# A nanobody against an archaeal acyl carrier protein

The target is an acyl carrier protein from a Micrarchaeota archaeon.

Target sequence: MDKKEVEKKVKGVVADVFDVSVKKLTPETDFVDDLHAKSMEIVELLAALEMEFGFRIPQRGVRDNRTVGQAVEYMYKRAKKLKK

The site is largely helical. It combines a nonpolar patch (Val13, Val17, Ala47, Ala48, Met51) with acidic residues, including Asp16, Glu44, Glu52 and, in a loop, Asp19. Lys8 and Lys9 add positive charge.

The binder is a 121-residue nanobody, numbered sequentially like the target. Every change is made to the nanobody, starting from the running best. All structures and binding effects here are computed, not measured.

Starting design: QVQLQESGGGLVQAGGSLRLSCAASGRIFSIRGVGWYRQAPGKERELVATIFSNGYINYADSVRGRFTIARDNAKNTVYLQMNSLNPEDTAVYYCNALIRLSPNAPPQFYWGQGTQVTVSS

Co-folded model of the target and the binder:
Amino acid sequence: MDKKEVEKKVKGVVADVFDVSVKKLTPETDFVDDLHAKSMEIVELLAALEMEFGFRIPQRGVRDNRTVGQAVEYMYKRAKKLKK
Amino acid sequence: QVQLQESGGGLVQAGGSLRLSCAASGRIFSIRGVGWYRQAPGKERELVATIFSNGYINYADSVRGRFTIARDNAKNTVYLQMNSLNPEDTAVYYCNALIRLSPNAPPQFYWGQGTQVTVSS
């Protein structure tokens, strides 16, 4: 799974969970400041990402990745590591 | 209690079609997303298609253009239309749903029991 595919999957899930257009998401989009994420949205995001990627994401891993771009990078690295 | 029931599997000749259904029953507040997965003997389970509440859909590359996922919210049912089947599509197909039982409950995963699809040459 290349990084462009990971980005597409992450943006699709984020757009769904936060009810925004995928076209409005940039690498700099901040989950808290721009998308107004609260605890329920974070739980839903983690679960939806797990559905789309097929592996569990610890809450700590998302907490430290505040932007969409950081989430894409995290998911890419984790998907590559777990494939081995 | 929530239960998912797959149906529509069976034996079909190559080039044929099948339509799988995943019906959800029980007390449900909302469904965030539904995925179809498959597992062939000796292989790892793989994601086939997903559909999320806002209509975002994704397909595995191996089925893109041949399979179509669709949802009927009135029946709490998701369909997988499988066209142009080939022997490599032979597997047990599972539906998986991300469901909230109440407005304040976090979503949880529910799995069906699976339905066998067998494509003969």

## Trial 1: R32K

With R32K, the predicted association with the target deteriorates. Arg32 in CDR1 forms salt bridges with target Asp16 and Glu44 and hydrogen-bonds to the Asp16 backbone. Lysine keeps only Glu44, probably because its amine cannot span partners as the broad guanidinium group does. Arginine stays.

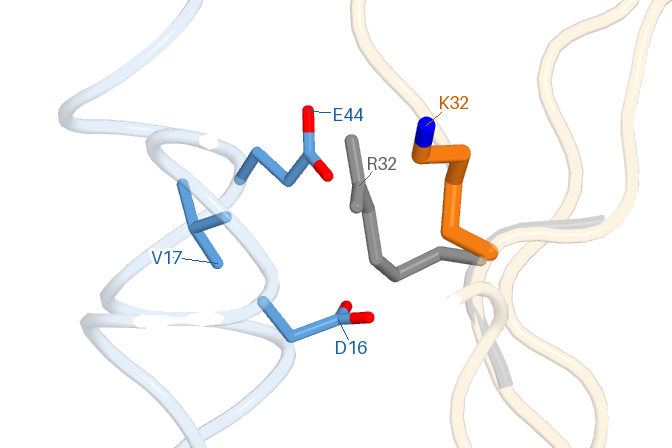
R32K near target Asp16, Val17 and Glu44, with the old side chain gray, the new one orange and target residues blue. Dashes in these pictures mark polar contacts in a single prediction; the text follows the consensus of the predictions, so the two can differ.

## Trial 2: N58G/R100K

N58G/R100K is predicted to bind more tightly than the running best. Removing the Asn58 side chain in CDR2 ends its hydrogen bond and packing with target Glu52, but binder Tyr56 takes over both. In CDR3, Lys100 loses arginine's salt bridge to target Glu44. The contacts do not clearly explain the gain or assign it to either change. Both are carried forward.

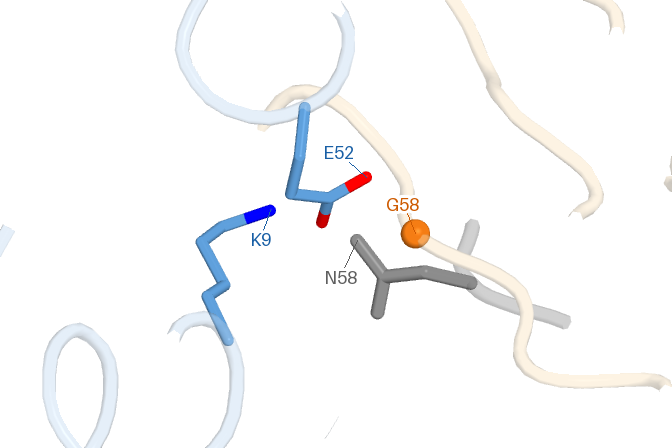
N58G beside target Lys9 and Glu52.

## Trial 3: R32V/G33F/G58K

In this binder, R32V/G33F/G58K sharply reduces predicted binding. No reliable bound structure emerges. Valine cannot reproduce Arg32's polar contacts, and large side chains replace glycines that graze the target at Met51 (Gly33) and at Lys9 and Glu52 (Gly58). Lost charge pairing or crowding could be responsible, and the set is dropped.

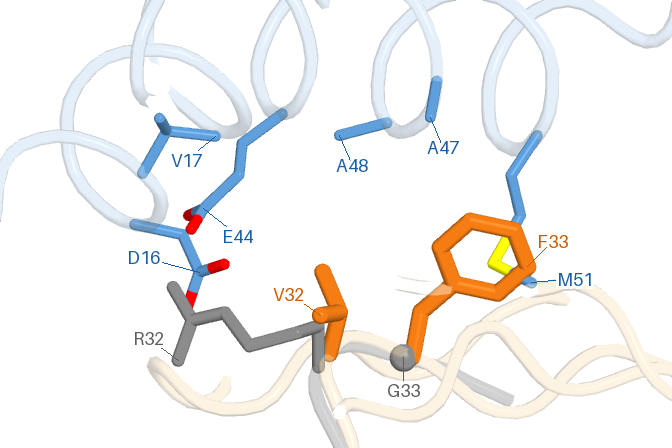
R32V/G33F laid onto the earlier design's pose, near target Asp16, Val17, Glu44, Ala47, Ala48 and Met51.

## Trial 4: N54Y/A105I

With N54Y/A105I, the modelled association deteriorates greatly. Tyr54 in CDR2 preserves asparagine's packing and backbone hydrogen bond with target Asp16, while CDR3 position 105 remains marginal to target Met40. Binder Ser53 loses its backbone bond to Asp16, but so small a shift hardly explains the result. Neither change is kept.

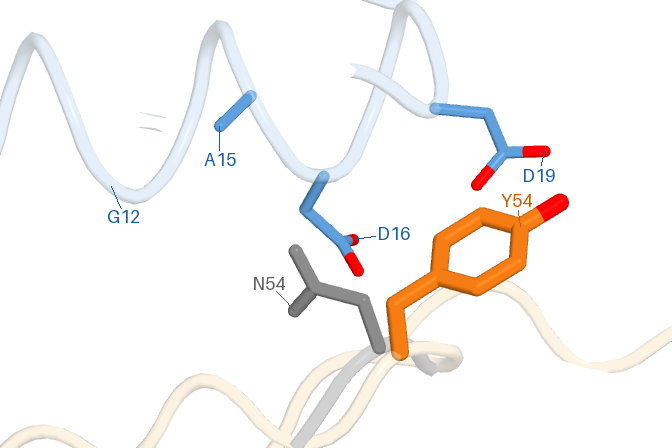
N54Y beside target Gly12, Ala15, Asp16 and Asp19.

## Trial 5: R32A/S53D/A97V

R32A/S53D/A97V is expected to bind far more loosely than the running best. Its placement on the target is uncertain. Alanine removes Arg32's charge, and aspartate replaces Ser53, a hydrogen-bond partner of target Asp16, plausibly introducing repulsion. Ala97 in CDR3 had only brushed target Met51. The effects cannot be separated, and all are discarded.

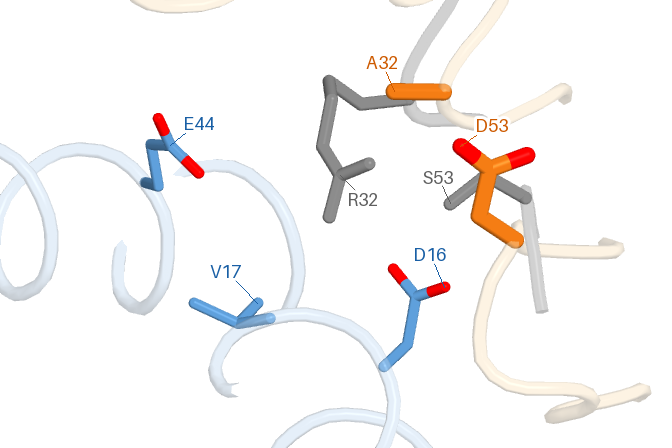
R32A/S53D laid onto the earlier design's pose, near target Asp16, Val17 and Glu44.

## Trial 6: F52L/L98Y

F52L/L98Y greatly reduces predicted binding. The model gives no dependable complex. Phe52 in CDR2 had rested against target Val13, Asp16, Ala48, Met51 and Glu52, and Leu98 in CDR3 against Ala47 and Ala48. Shrinking one while enlarging the other may spoil their joint fit, so the originals remain.

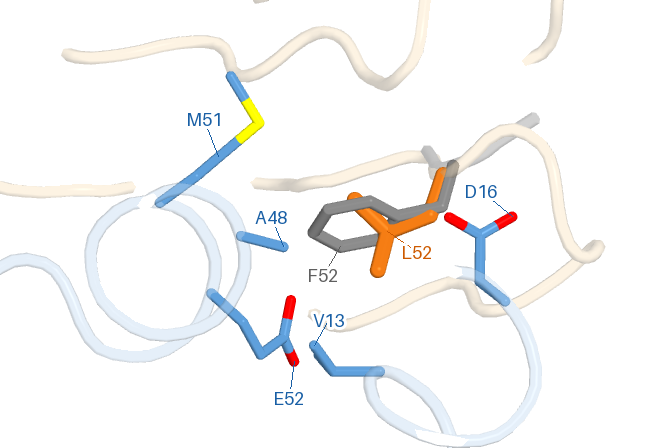
F52L laid onto the earlier design's pose, among target Val13, Asp16, Ala48, Met51 and Glu52.

## Trial 7: F52R

With F52R, the predicted association holds about steady. Arginine gives up the ring's nonpolar contacts but forms a salt bridge with target Asp16 and still lies against Glu52. Binder Tyr56 loses its hold on that glutamate. Charge pairing seems to offset the losses, and phenylalanine stays.

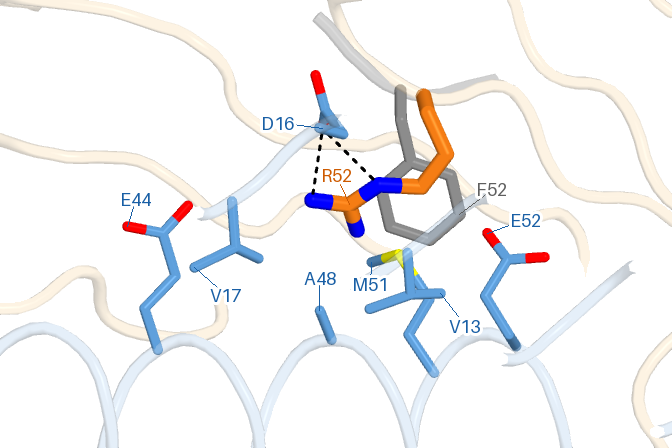
F52R among target Val13, Asp16, Val17, Glu44, Ala48, Met51 and Glu52.

## Trial 8: N54R

N54R is predicted to bind far more tightly than the running best. Where asparagine engaged only target Asp16, arginine also forms a salt bridge with Asp19 and adds hydrogen bonds to the backbone of Asp16 and Val17. Its length and charge appear well matched to this acidic edge.

The neighboring contacts shift too. Binder Gly55 and Tyr56 gain backbone hydrogen bonds to target Asp16, while Ser53 loses its bonds and Arg32 its salt bridge to that residue. N54R is carried forward.

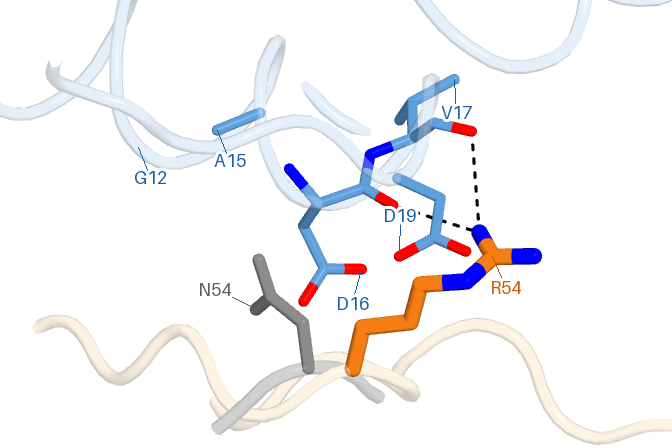
N54R beside target Gly12, Ala15, Asp16, Val17 and Asp19.

## Trial 9: F52N/F109W

In this binder, F52N/F109W sharply reduces computed binding. No convincing pose is found. Small, polar asparagine probably covers Phe52's patch poorly, while tryptophan may crowd target Ala47 and Met51, where Phe109 of CDR3 had rested. Either could matter, and both are dropped.

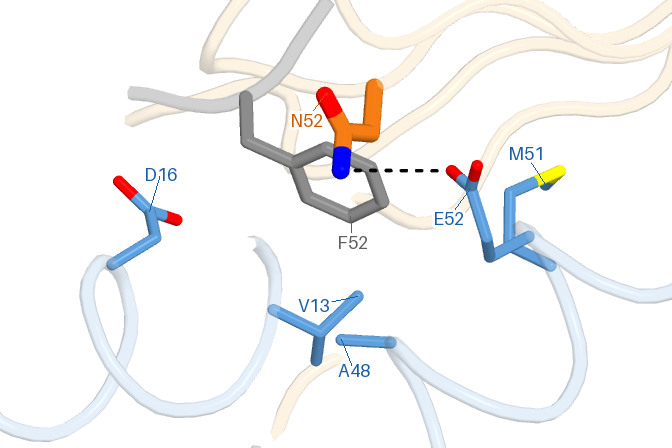
F52N among target Val13, Asp16, Ala48, Met51 and Glu52.

## Trial 10: F52R/G58R/A97V

With F52R/G58R/A97V, the predicted association deteriorates greatly. Arg52 again pairs with target Asp16, and Val97, like alanine, hardly reaches Met51. Arg58, however, lies against target Lys9 and close to the like-charged Lys8. Since F52R alone was tolerated in an earlier background, this repulsion is a plausible cause, though not an isolated one. The running best stands.

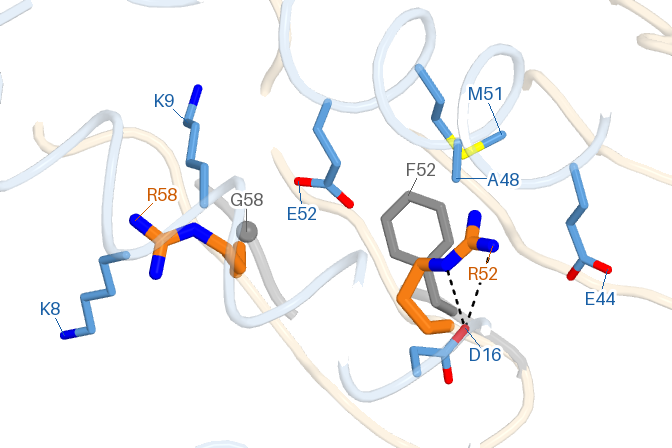
F52R/G58R near target Lys8, Lys9, Asp16, Glu44, Ala48, Met51 and Glu52.

## Trial 11: P106K

P106K is predicted to bind on par with the running best. This CDR3 position trades contact with target Met40 for Val43, which binder Pro107 now also meets. The new charge finds no salt bridge, and the packing exchange appears even. Proline stays.

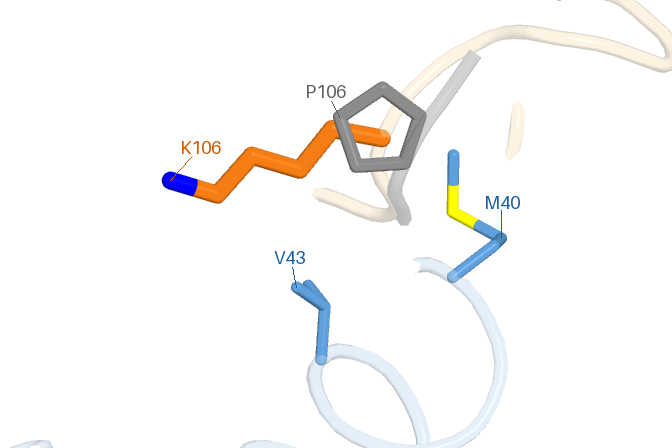
P106K beside target Met40 and Val43.

## Trial 12: G58N/P106R/F109D

G58N/P106R/F109D reduces predicted binding. Asn58 regains its hydrogen bond and packing with target Glu52, while binder Tyr56 stops packing there. Arg106 moves from target Met40 to Val43. Asp109 abandons phenylalanine's contacts with target Ala47 and Met51 and only grazes Arg56. A carboxylate may suit this nonpolar surface poorly, but the changes act together, and none is kept.

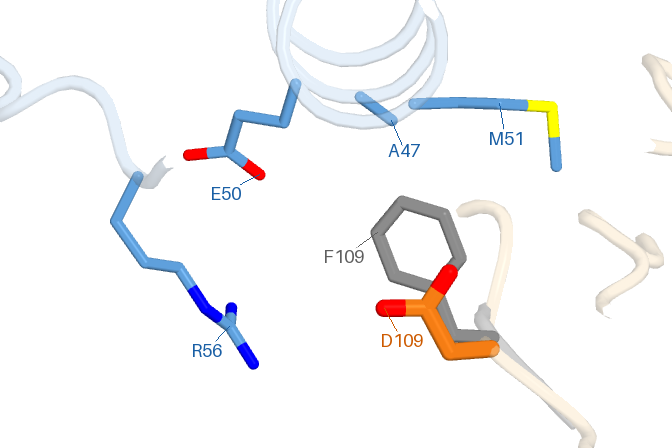
F109D near target Ala47, Glu50, Met51 and Arg56.

## Trial 13: R54Y

With R54Y, the modelled association deteriorates greatly. Tyrosine still lies against target Asp16 and Asp19 and keeps its own backbone bond to Asp16. It loses the Asp19 salt bridge and the hydrogen bonds to the backbone of Asp16 and Val17. Bulk alone seems no substitute for a charged donor, so arginine stays.

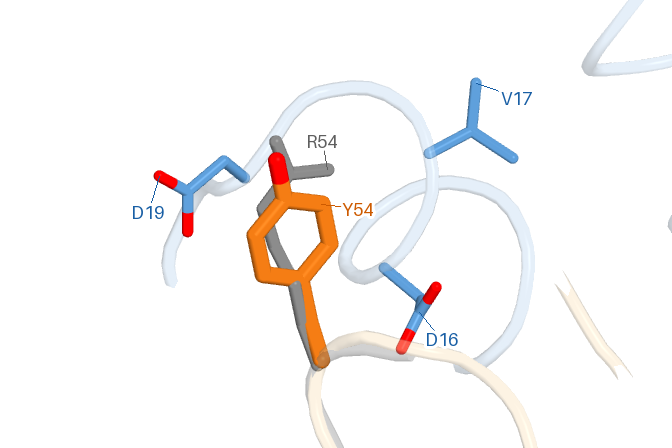
R54Y beside target Asp16, Val17 and Asp19.

## Trial 14: L98V/A105V/P106V

L98V/A105V/P106V is expected to bind more loosely than the running best. Val98 touches target Met51 in place of Ala47 and Ala48. Val105 remains peripheral, and Val106 adds target Val43 to its Met40 contact. Leucine's longer reach may matter more than this extra packing, although the changes are not tested separately. All are dropped.

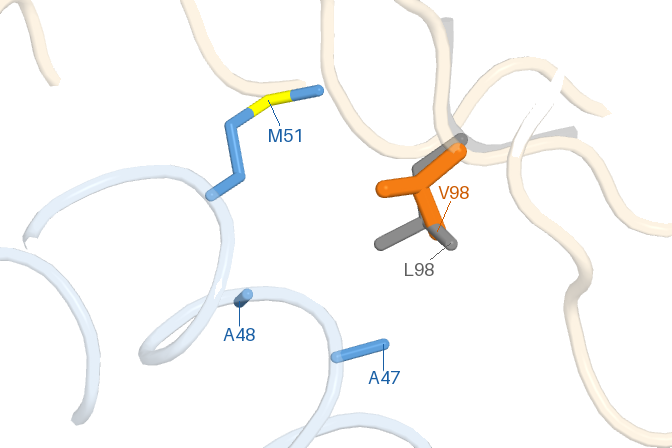
L98V beside target Ala47, Ala48 and Met51.

## Trial 15: S53K/N96V/N104Y

In this binder, S53K/N96V/N104Y boosts predicted binding. Lys53 makes a backbone hydrogen bond to target Asp16, which serine had only skimmed in the running best. CDR3 positions 96 and 104 remain marginal to target Met51 and Met40, respectively. Binder Arg32 switches its salt bridge from target Glu44 to Asp16 and packs against Val17. Added positive charge near acidic residues may help, but no single change can be credited. All are carried forward.

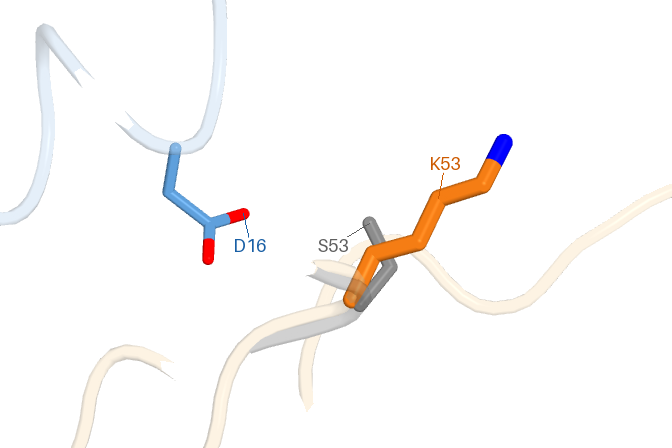
S53K beside target Asp16.

## Trial 16: Y59V/F109N

With Y59V/F109N, the predicted association holds about steady. Val59 in CDR2 loses tyrosine's backbone hydrogen bond to target Lys9, and Asn109 gives up packing on Ala47 and Met51. Binder Lys100 gains packing with target Glu44. The contacts do not explain why the losses cost so little, but they suggest that neither ring is essential. The pair is not adopted.

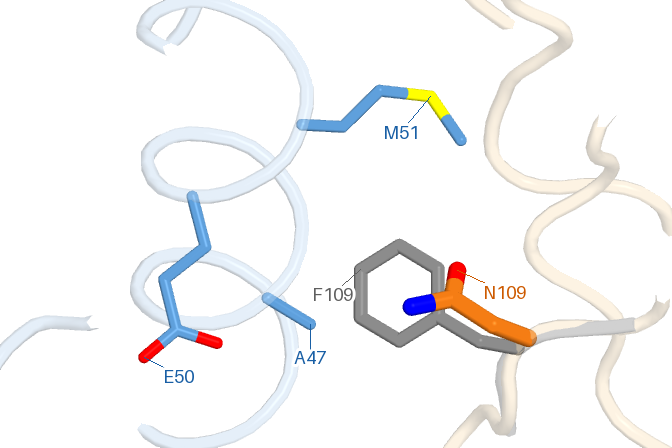
F109N near target Ala47, Glu50 and Met51.

## The final design

The best design overall comes from trial 15 and carries S53K/N54R/N58G/N96V/R100K/N104Y. It is predicted to bind far better than the starting design, with a confidently modelled interface.

Final sequence: QVQLQESGGGLVQAGGSLRLSCAASGRIFSIRGVGWYRQAPGKERELVATIFKRGYIGYADSVRGRFTIARDNAKNTVYLQMNSLNPEDTAVYYCVALIKLSPYAPPQFYWGQGTQVTVSS

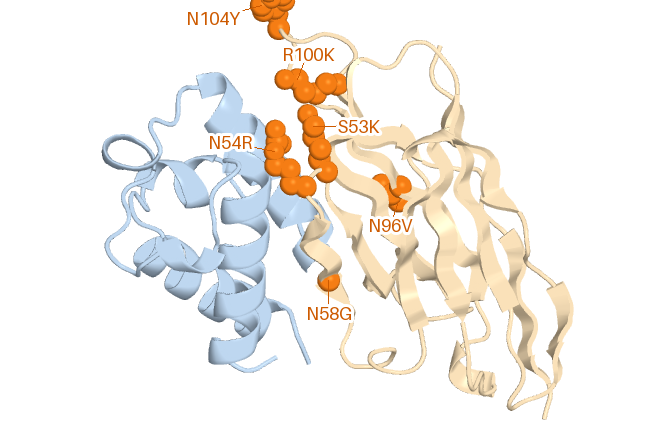
The final complex, with the target pale blue, the binder pale orange and side chains that differ from the start as orange spheres.

## What this target wants from a binder

The predictions favor long, positively charged hydrogen-bond donors facing the target's acidic edge. The clearest case is binder Arg54, which reaches target Asp19 while the backbone of binder residues 53 to 56 grips Asp16. At binder position 32, arginine is preferred to lysine. Binder Lys100 pairs with target Glu44 in the final model.

On the nonpolar patch, the predictions favor keeping binder Phe52 and Leu98, although arginine can stand in at 52. Binder Tyr37 hydrogen-bonds to the backbone of target Met51, and binder Thr50 to target Glu52. Glycine serves well at binder position 58, while positions 59, 106 and 109 allow some variation.

Tyrosine at binder position 54 is best avoided. On weaker evidence from combined changes, so are small uncharged residues at 32, an acid at 53 or 109, leucine or asparagine at 52, and a positive charge at 58, beside the target's own lysines.